A phenylalanine on a loop stood out in this site, offering an aromatic ring beside a helical surface of mixed greasy and charged side chains. The target was a phage tail assembly protein from Ancylobacter, possibly just one domain of it, and the binder was an antibody Fv. All structures and binding effects here were computed, and none was measured.

Target sequence: MTTITFSRSTTAFGEEVQEVELREPTGAEIRRIGLPFMSLPSGAIDFDMDRVAQYAVLLAKPALTPMAVDKLGGGDLIRLAVGLAPFFGDSTIPPTS

Starting Fv: VH: EVQLQESGPSLVKPSQTLSLTCSVTGDSVASNDWSWIRKFPGNKLEYMGYITSDGFTYYHPSLKSRISITRDTSKNQYYLQLNSVTTEDTATYYCASDDLKVWGAGTTVTVSS VL: DIVLTQSPATLSVTPGDSVSLSCRASQSVFTKLHWYQQKSHESPRLLIKYAKTLLSGIPSRFSGSGSGTDFTLSINSVETEDFGMYFCQQVLRLPVTFGGGTKLEIK

A model of the two together, with the target as the first chain:
Amino acid sequence: MTTITFSRSTTAFGEEVQEVELREPTGAEIRRIGLPFMSLPSGAIDFDMDRVAQYAVLLAKPALTPMAVDKLGGGDLIRLAVGLAPFFGDSTIPPTS
Amino acid sequence: EVQLQESGPSLVKPSQTLSLTCSVTGDSVASNDWSWIRKFPGNKLEYMGYITSDGFTYYHPSLKSRISITRDTSKNQYYLQLNSVTTEDTATYYCASDDLKVWGAGTTVTVSS
Amino acid sequence: DIVLTQSPATLSVTPGDSVSLSCRASQSVFTKLHWYQQKSHESPRLLIKYAKTLLSGIPSRFSGSGSGTDFTLSINSVETEDFGMYFCQQVLRLPVTFGGGTKLEIK
Repeated sequence: MTTITFSRSTTAFGEEVQEVELREPTGAEIRRIGLPFMSLPSGAIDFDMDRVAQYAVLLAKPALTPMAVDKLGGGDLIRLAVGLAPFFGDSTIPPTS
Repeated sequence: EVQLQESGPSLVKPSQTLSLTCSVTGDSVASNDWSWIRKFPGNKLEYMGYITSDGFTYYHPSLKSRISITRDTSKNQYYLQLNSVTTEDTATYYCASDDLKVWGAGTTVTVSS
Repeated sequence: DIVLTQSPATLSVTPGDSVSLSCRASQSVFTKLHWYQQKSHESPRLLIKYAKTLLSGIPSRFSGSGSGTDFTLSINSVETEDFGMYFCQQVLRLPVTFGGGTKLEIK
């Protein structure tokens, strides 16, 4: 469970939401949506914001609509993306060692 | 109780701009987010876009070049403008709350020469 | 865009019959699917959110089931006020999309 607090509220189902908890996605859900980040040819990591939004809609409690996620400012979208990252864990061995 | 009512012309000529008004009662336009949806002949529904309480907009990608959603908080109204209409824009147009729980009665617009 | 296909296009029944309406999604929407009713000369009304949760004031003869790509709206013992159009809507991602509808009509 990861708690995300938005810099300002969004609205879902007529209710103001300023804070959500994100549950961990299941393996089946990850296989259907895909990783929320992508490796660029340069080796840099970029978030896939469509997938970040889909995960937010899927995982958030209280529930978010896709409109509620889309209404968030860029900073709050990044907070969602960063909040998702631990679920996809970087427990892998560094590539050069 | 929130109520929404669409108004505007029922007939628009091709290449003209379709302009519709949604009048909101029981809530402030400035305090919420509001949507436009249309239903084509044959019962196909299309989500067109929304405007936020802060005045920011989302538009369906297929409409992005032609659509504008605006508001006037002093009149408690928000608006749809669709430029360069064709007969394919003939539809019933609805305003709605952003969660699509509250809908207006709908207004039918025919685009015909 | 996620395409929703509803079947049948038209369902003719007698009041008292029980019916099931199908909605199939082109890709998984998990449980992020809503059902709407639209009667003649009325605006759409949200019946069921998130596949199976009835909204307040909706009669218990309505129910929803399914997940992933296959969803069903069921009406147990259709009443005369139930005739009209029924639409499904995916609410996983923008643009939110609707099915083509099923017309429930009197036989």

Antibody residues are marked VH or VL and numbered sequentially along each chain; unmarked residues belong to the target. In the starting model, that phenylalanine, Phe13, touched VH Asp99 and VL His34, Lys49 and Tyr50. VL Phe30 lay against Glu29, Arg32, Ile33 and Leu58, while VH Asp33 and Asp98 formed salt bridges with Lys71. Each mutant was built on, and compared with, the best design up to that point, called the baseline.

VL R93T, in CDR-L3, was predicted to be advantageous and became the baseline. Arginine and threonine both rested against Gln54, so the contacts did not explain the gain. A short, neutral side chain may simply have been easier to accommodate than a long, charged one.

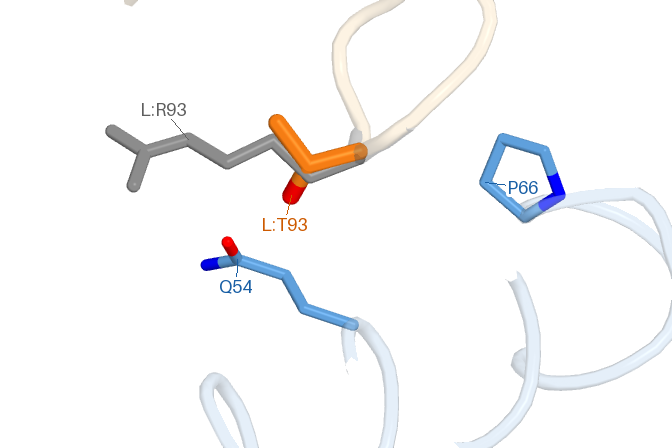
VL R93T with Gln54 and Pro66, showing the old side chain in gray, the new one in orange and target residues in blue. These views use one predicted model apiece and draw its polar contacts as dashes; the text goes by what most predictions agree on, which may be fewer bonds.

With VL F30E, in CDR-L1, computed binding went down sharply. The mutant could not be placed reliably on the target. The phenylalanine had covered Ile33 and Leu58 and touched Glu29 and Arg32; glutamate probably suited that greasy patch poorly and may also have been repelled by Glu29.

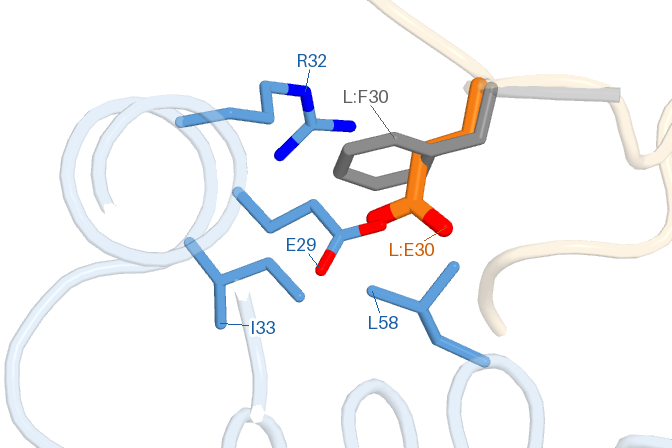
VL F30E laid onto the earlier pose, with Glu29, Arg32, Ile33 and Leu58.

VL S28I+L92R was predicted to bind far worse and gave no dependable model of the complex. VL Ser28 had leaned on Arg32 and hydrogen-bonded to it through the backbone, while VL Leu92 had touched Gln54. Added bulk or a positive charge near Arg32 could have been responsible, but the replacements could not be separated.

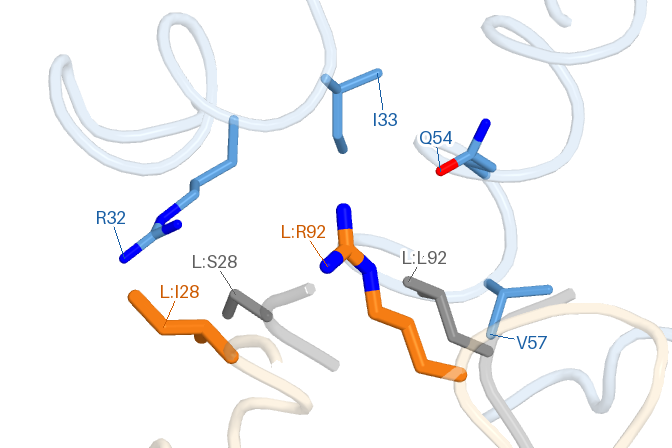
VL S28I+L92R with Arg32, Ile33, Gln54 and Val57.

Predicted binding was weaker for VH Y58N + VL F30Y. In CDR-H2, the asparagine made a hydrogen bond to Asp70, which the old tyrosine had only grazed. VL Tyr30 kept Glu29 and Leu58 but lost Arg32 and Ile33, and contacts from VL Ser28 to Arg32 and VL Leu94 to Met67 also went. Gains around Phe13 and Gly14 did not compensate. The extra hydroxyl may have shifted the ring, although neither replacement was tested alone.

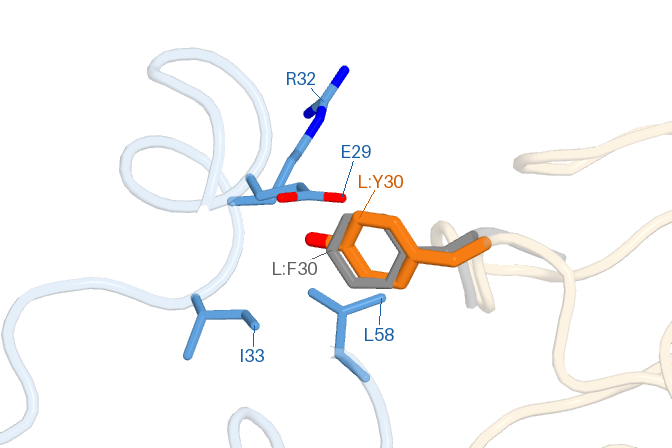
VL F30Y with Glu29, Arg32, Ile33 and Leu58.

VL F30M was predicted to be severely damaging, and its position on the target was uncertain. Methionine is hydrophobic but narrow and flexible, which suggested that the patch around Ile33 and Leu58 needed the broad, rigid face of a ring as well as greasiness.

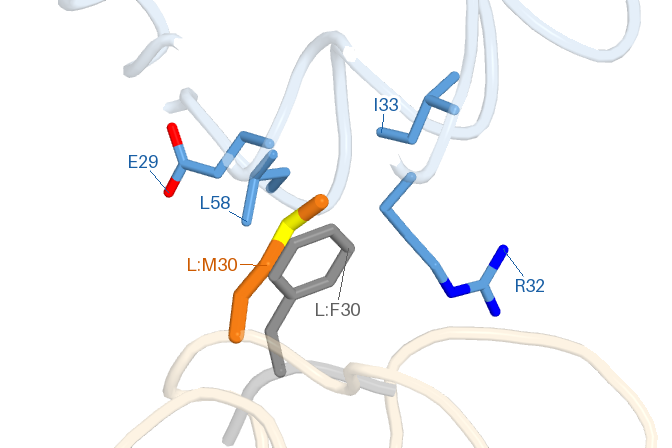
VL F30M with Glu29, Arg32, Ile33 and Leu58.

VL T93Y reduced predicted binding. The tyrosine touched Gln54 as threonine had, but neighbouring VL Leu94 lost Met67, while VH Tyr47 gained it and VL Lys49 met Phe13. A large side chain here may have nudged CDR-L3 out of place.

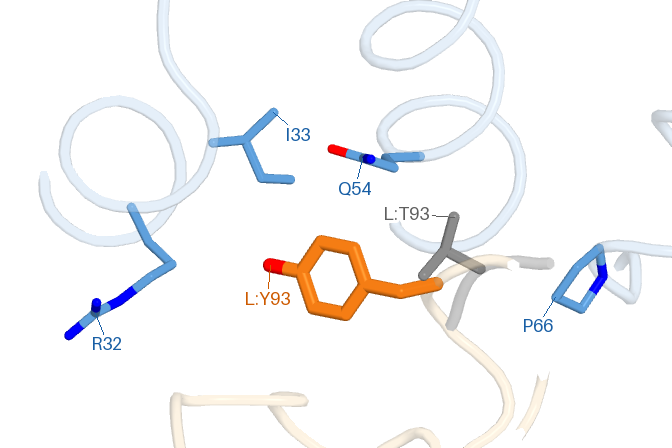
VL T93Y with Arg32, Ile33, Gln54 and Pro66.

Computed binding went up with VH K101R, in CDR-H3, and this mutant became the baseline. The lysine had made no lasting contact, whereas the arginine reached Phe13, as did VL Lys49. Arginine's flat guanidinium group can lie against an aromatic ring, which may have suited this spot better than lysine's amine.

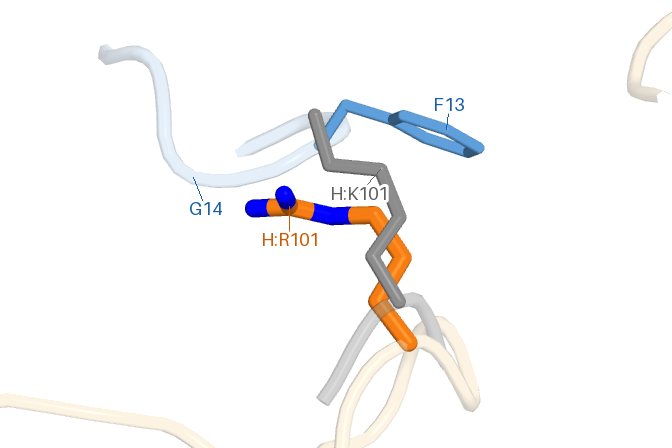
VH K101R with Phe13 and Gly14.

For VL L92G, in CDR-L3, predicted binding was much weaker, and no trustworthy arrangement of the complex emerged. The leucine had only brushed Arg32, Gln54, Val57 and Pro66. It may nevertheless have filled the space between them or steadied its own loop, and glycine is poorly suited to either job.

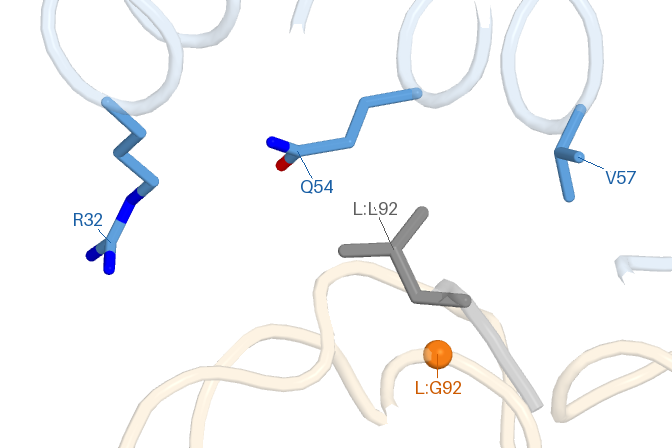
VL L92G with Arg32, Gln54 and Val57.

VL L92V was predicted to be strongly damaging. Valine kept only faint contact with Val57 and Pro66. VL Gln27 lost its hydrogen bond and packing with Arg32, and VL Thr93 left Gln54. These losses suggested that the leucine's length and shape helped to position both CDR-L1 and CDR-L3.

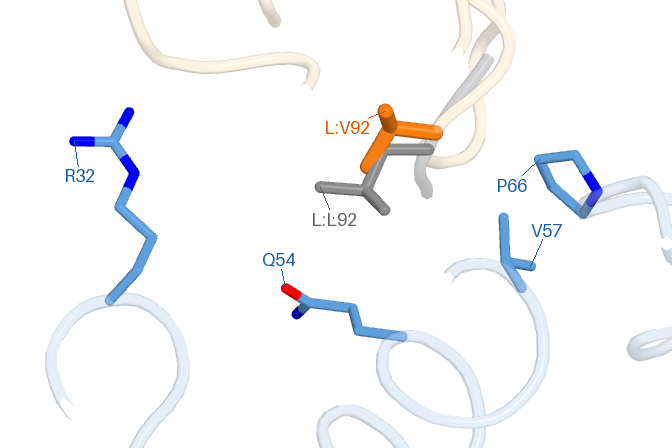
VL L92V with Arg32, Gln54, Val57 and Pro66.

VL L92I+T93L sent computed binding far down. The isoleucine sat more firmly against Gln54 and Val57, and the new leucine retained Gln54, but VL Gln27 and Ser28 both lost their hydrogen bonds to Arg32. Like valine, isoleucine branches next to the backbone and may have distorted the fit, though the larger residue at VL position 93 could have shared the blame.

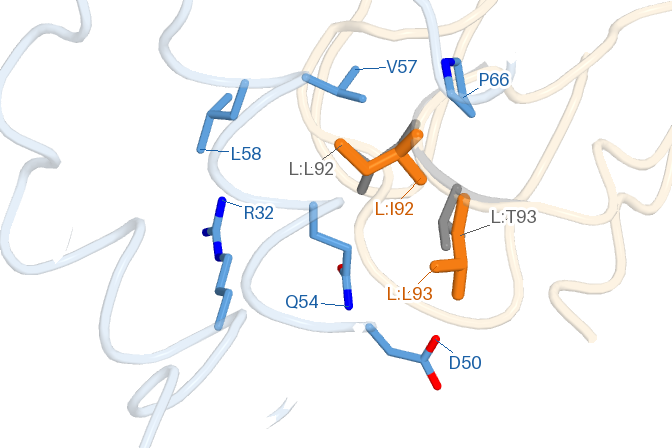
VL L92I+T93L with Arg32, Asp50, Gln54, Val57, Leu58 and Pro66.

Predicted binding was improved by VH F56K+Y58R, in CDR-H2, and both replacements entered the baseline. Where tyrosine had skimmed Asp70, arginine lay against it and formed a salt bridge. The lysine replaced a phenylalanine with no stable contact and came close to the like charge of Arg8. The salt bridge was the more plausible source of the gain, but it was not isolated.

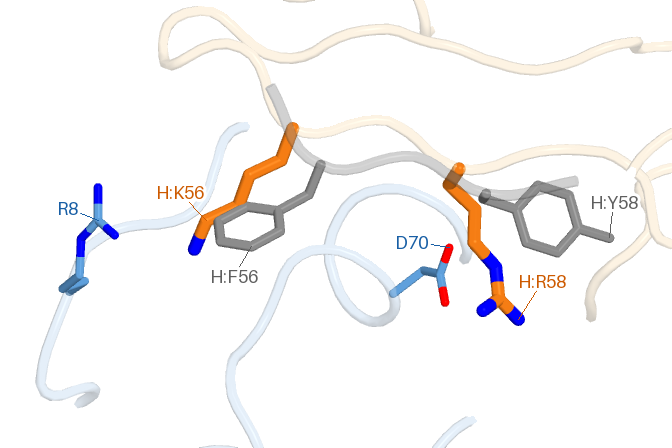
VH F56K+Y58R with Arg8 and Asp70.

VH D54E + VL S28V was predicted to bind worse. In CDR-H2, glutamate made only the same marginal contact with Arg8 as aspartate had. The valine preserved serine's packing and backbone hydrogen bond with Arg32, but VL Gln27 no longer rested against that residue, and VH Lys56 moved away from Arg8. These small shifts did not clearly explain the result.

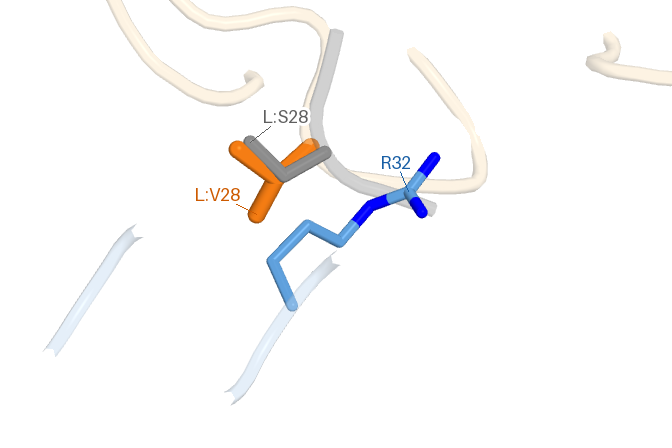
VL S28V with Arg32.

On its own, VL S28M weakened predicted binding. Methionine still touched Arg32, but the backbone hydrogen bond disappeared, along with both the hydrogen bond and the packing from VL Gln27. A small residue here probably let CDR-L1 approach Arg32 closely enough to make those bonds.

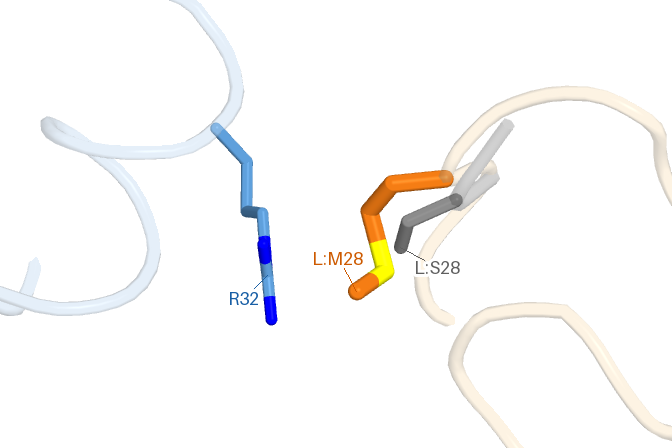
VL S28M with Arg32.

VL K32Y+V96F was predicted to be highly damaging and left the binding mode unresolved. In CDR-L1, VL Lys32 had lain along Val57 and Leu58 and hydrogen-bonded to the backbone of Val57. In CDR-L3, VL Val96 had lightly touched Pro66 and Met67. Either new ring might have crowded the interface, and tyrosine may have been unable to reproduce the lysine's bond.

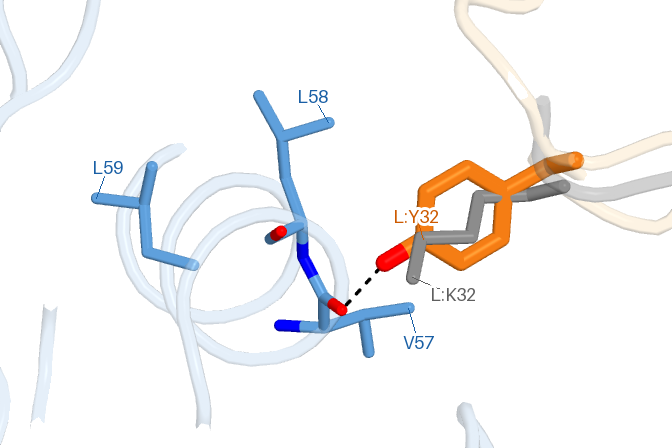
VL K32Y with Val57, Leu58 and Leu59.

VH R101G was predicted to be tolerated, with essentially no change, and the baseline kept its arginine. Glycine gave up the contact with Phe13, and VH shifted: it gained contacts with Met67, traded others at Asp70 and Lys71, and lost the salt bridge from VH Asp98 to Lys71. The arginine thus appeared dispensable in this background, perhaps because the new packing compensated.

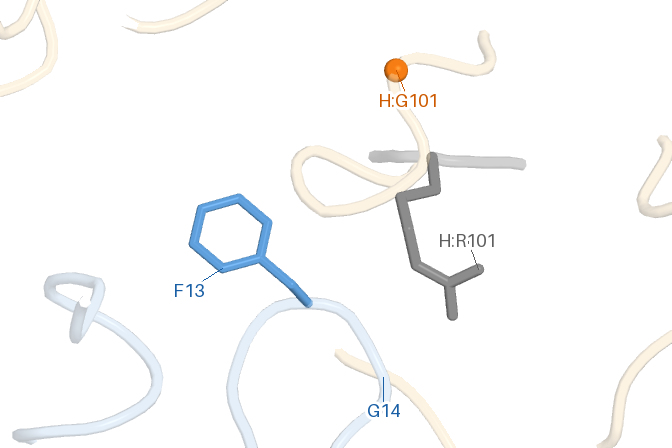
VH R101G with Phe13 and Gly14.

Computed binding dropped steeply for VH D54S + VL F30Q, which could not be modelled on the target with any certainty. VH Asp54 had been at the very edge of contact with Arg8, whereas VL Phe30 had covered the Ile33 and Leu58 patch. Given the earlier replacements of that ring, the polar glutamine was the likelier cause.

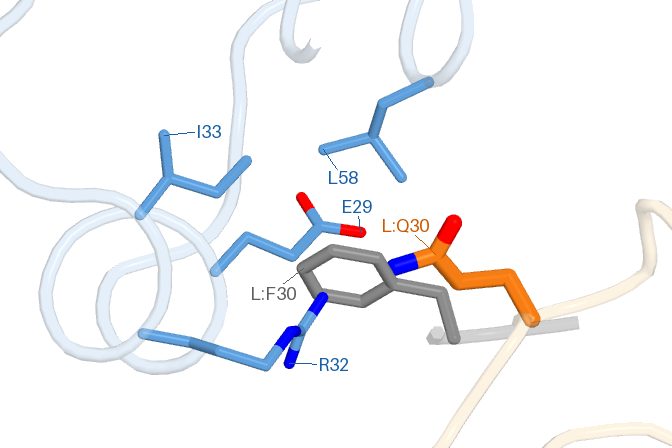
VL F30Q with Glu29, Arg32, Ile33 and Leu58.

With VH D99G+R101S, in CDR-H3, predicted binding was reduced. Both original side chains had rested on Phe13; glycine hardly reached it and serine made no persistent contact. VH Asp98 gained hydrogen bonds to the backbone of Phe13 and Gly14, which did not offset the change. Since removing the arginine alone had been tolerated, losing the aspartate, or both together, probably mattered.

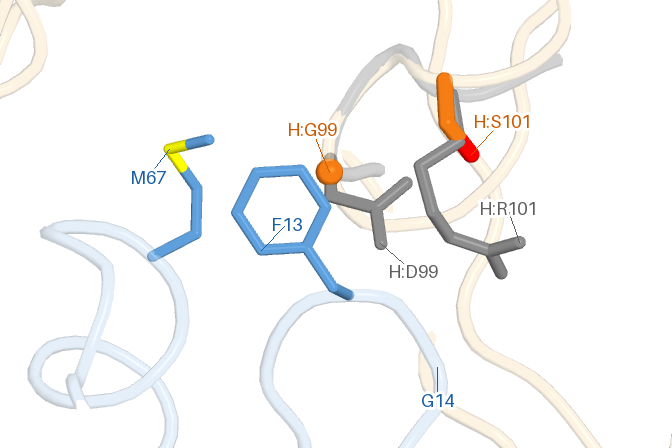
VH D99G+R101S with Phe13, Gly14 and Met67.

The best design overall carried VH F56K+Y58R+K101R and VL R93T. It was predicted to bind far better than the starting Fv, and its interface was modelled with confidence.

Final Fv: VH: EVQLQESGPSLVKPSQTLSLTCSVTGDSVASNDWSWIRKFPGNKLEYMGYITSDGKTRYHPSLKSRISITRDTSKNQYYLQLNSVTTEDTATYYCASDDLRVWGAGTTVTVSS VL: DIVLTQSPATLSVTPGDSVSLSCRASQSVFTKLHWYQQKSHESPRLLIKYAKTLLSGIPSRFSGSGSGTDFTLSINSVETEDFGMYFCQQVLTLPVTFGGGTKLEIK

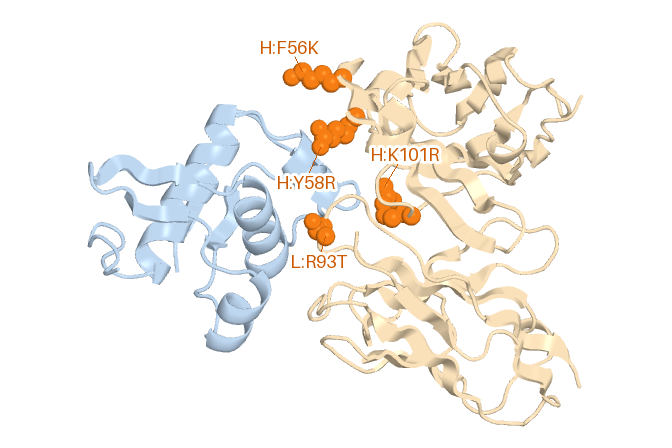
The whole final complex, with the target in pale blue, the Fv in pale orange and side chains that differ from the start as orange spheres.

On the VL side, the predictions favored keeping a precise fit to the helical surface. That meant phenylalanine at VL position 30 over Ile33 and Leu58, leucine at VL 92 and a compact threonine at VL 93 beside Gln54, and a small serine at VL 28 so that CDR-L1 could hydrogen-bond to Arg32. VL Lys32 against Val57 also looked worth keeping, although it was only changed as part of a pair.

On the VH side, they favored complementary charge, with arginine at VH 58 facing Asp70 and the original aspartates at VH 33 and 98 facing Lys71. They also favored keeping Phe13 covered by CDR-H3, including VH Asp99; at VH 101, arginine was preferred to lysine, but glycine did about as well. The changes to avoid were polar or flexible substitutes for VL Phe30, shorter or beta-branched substitutes for VL Leu92, and added bulk at VL 28 or 93.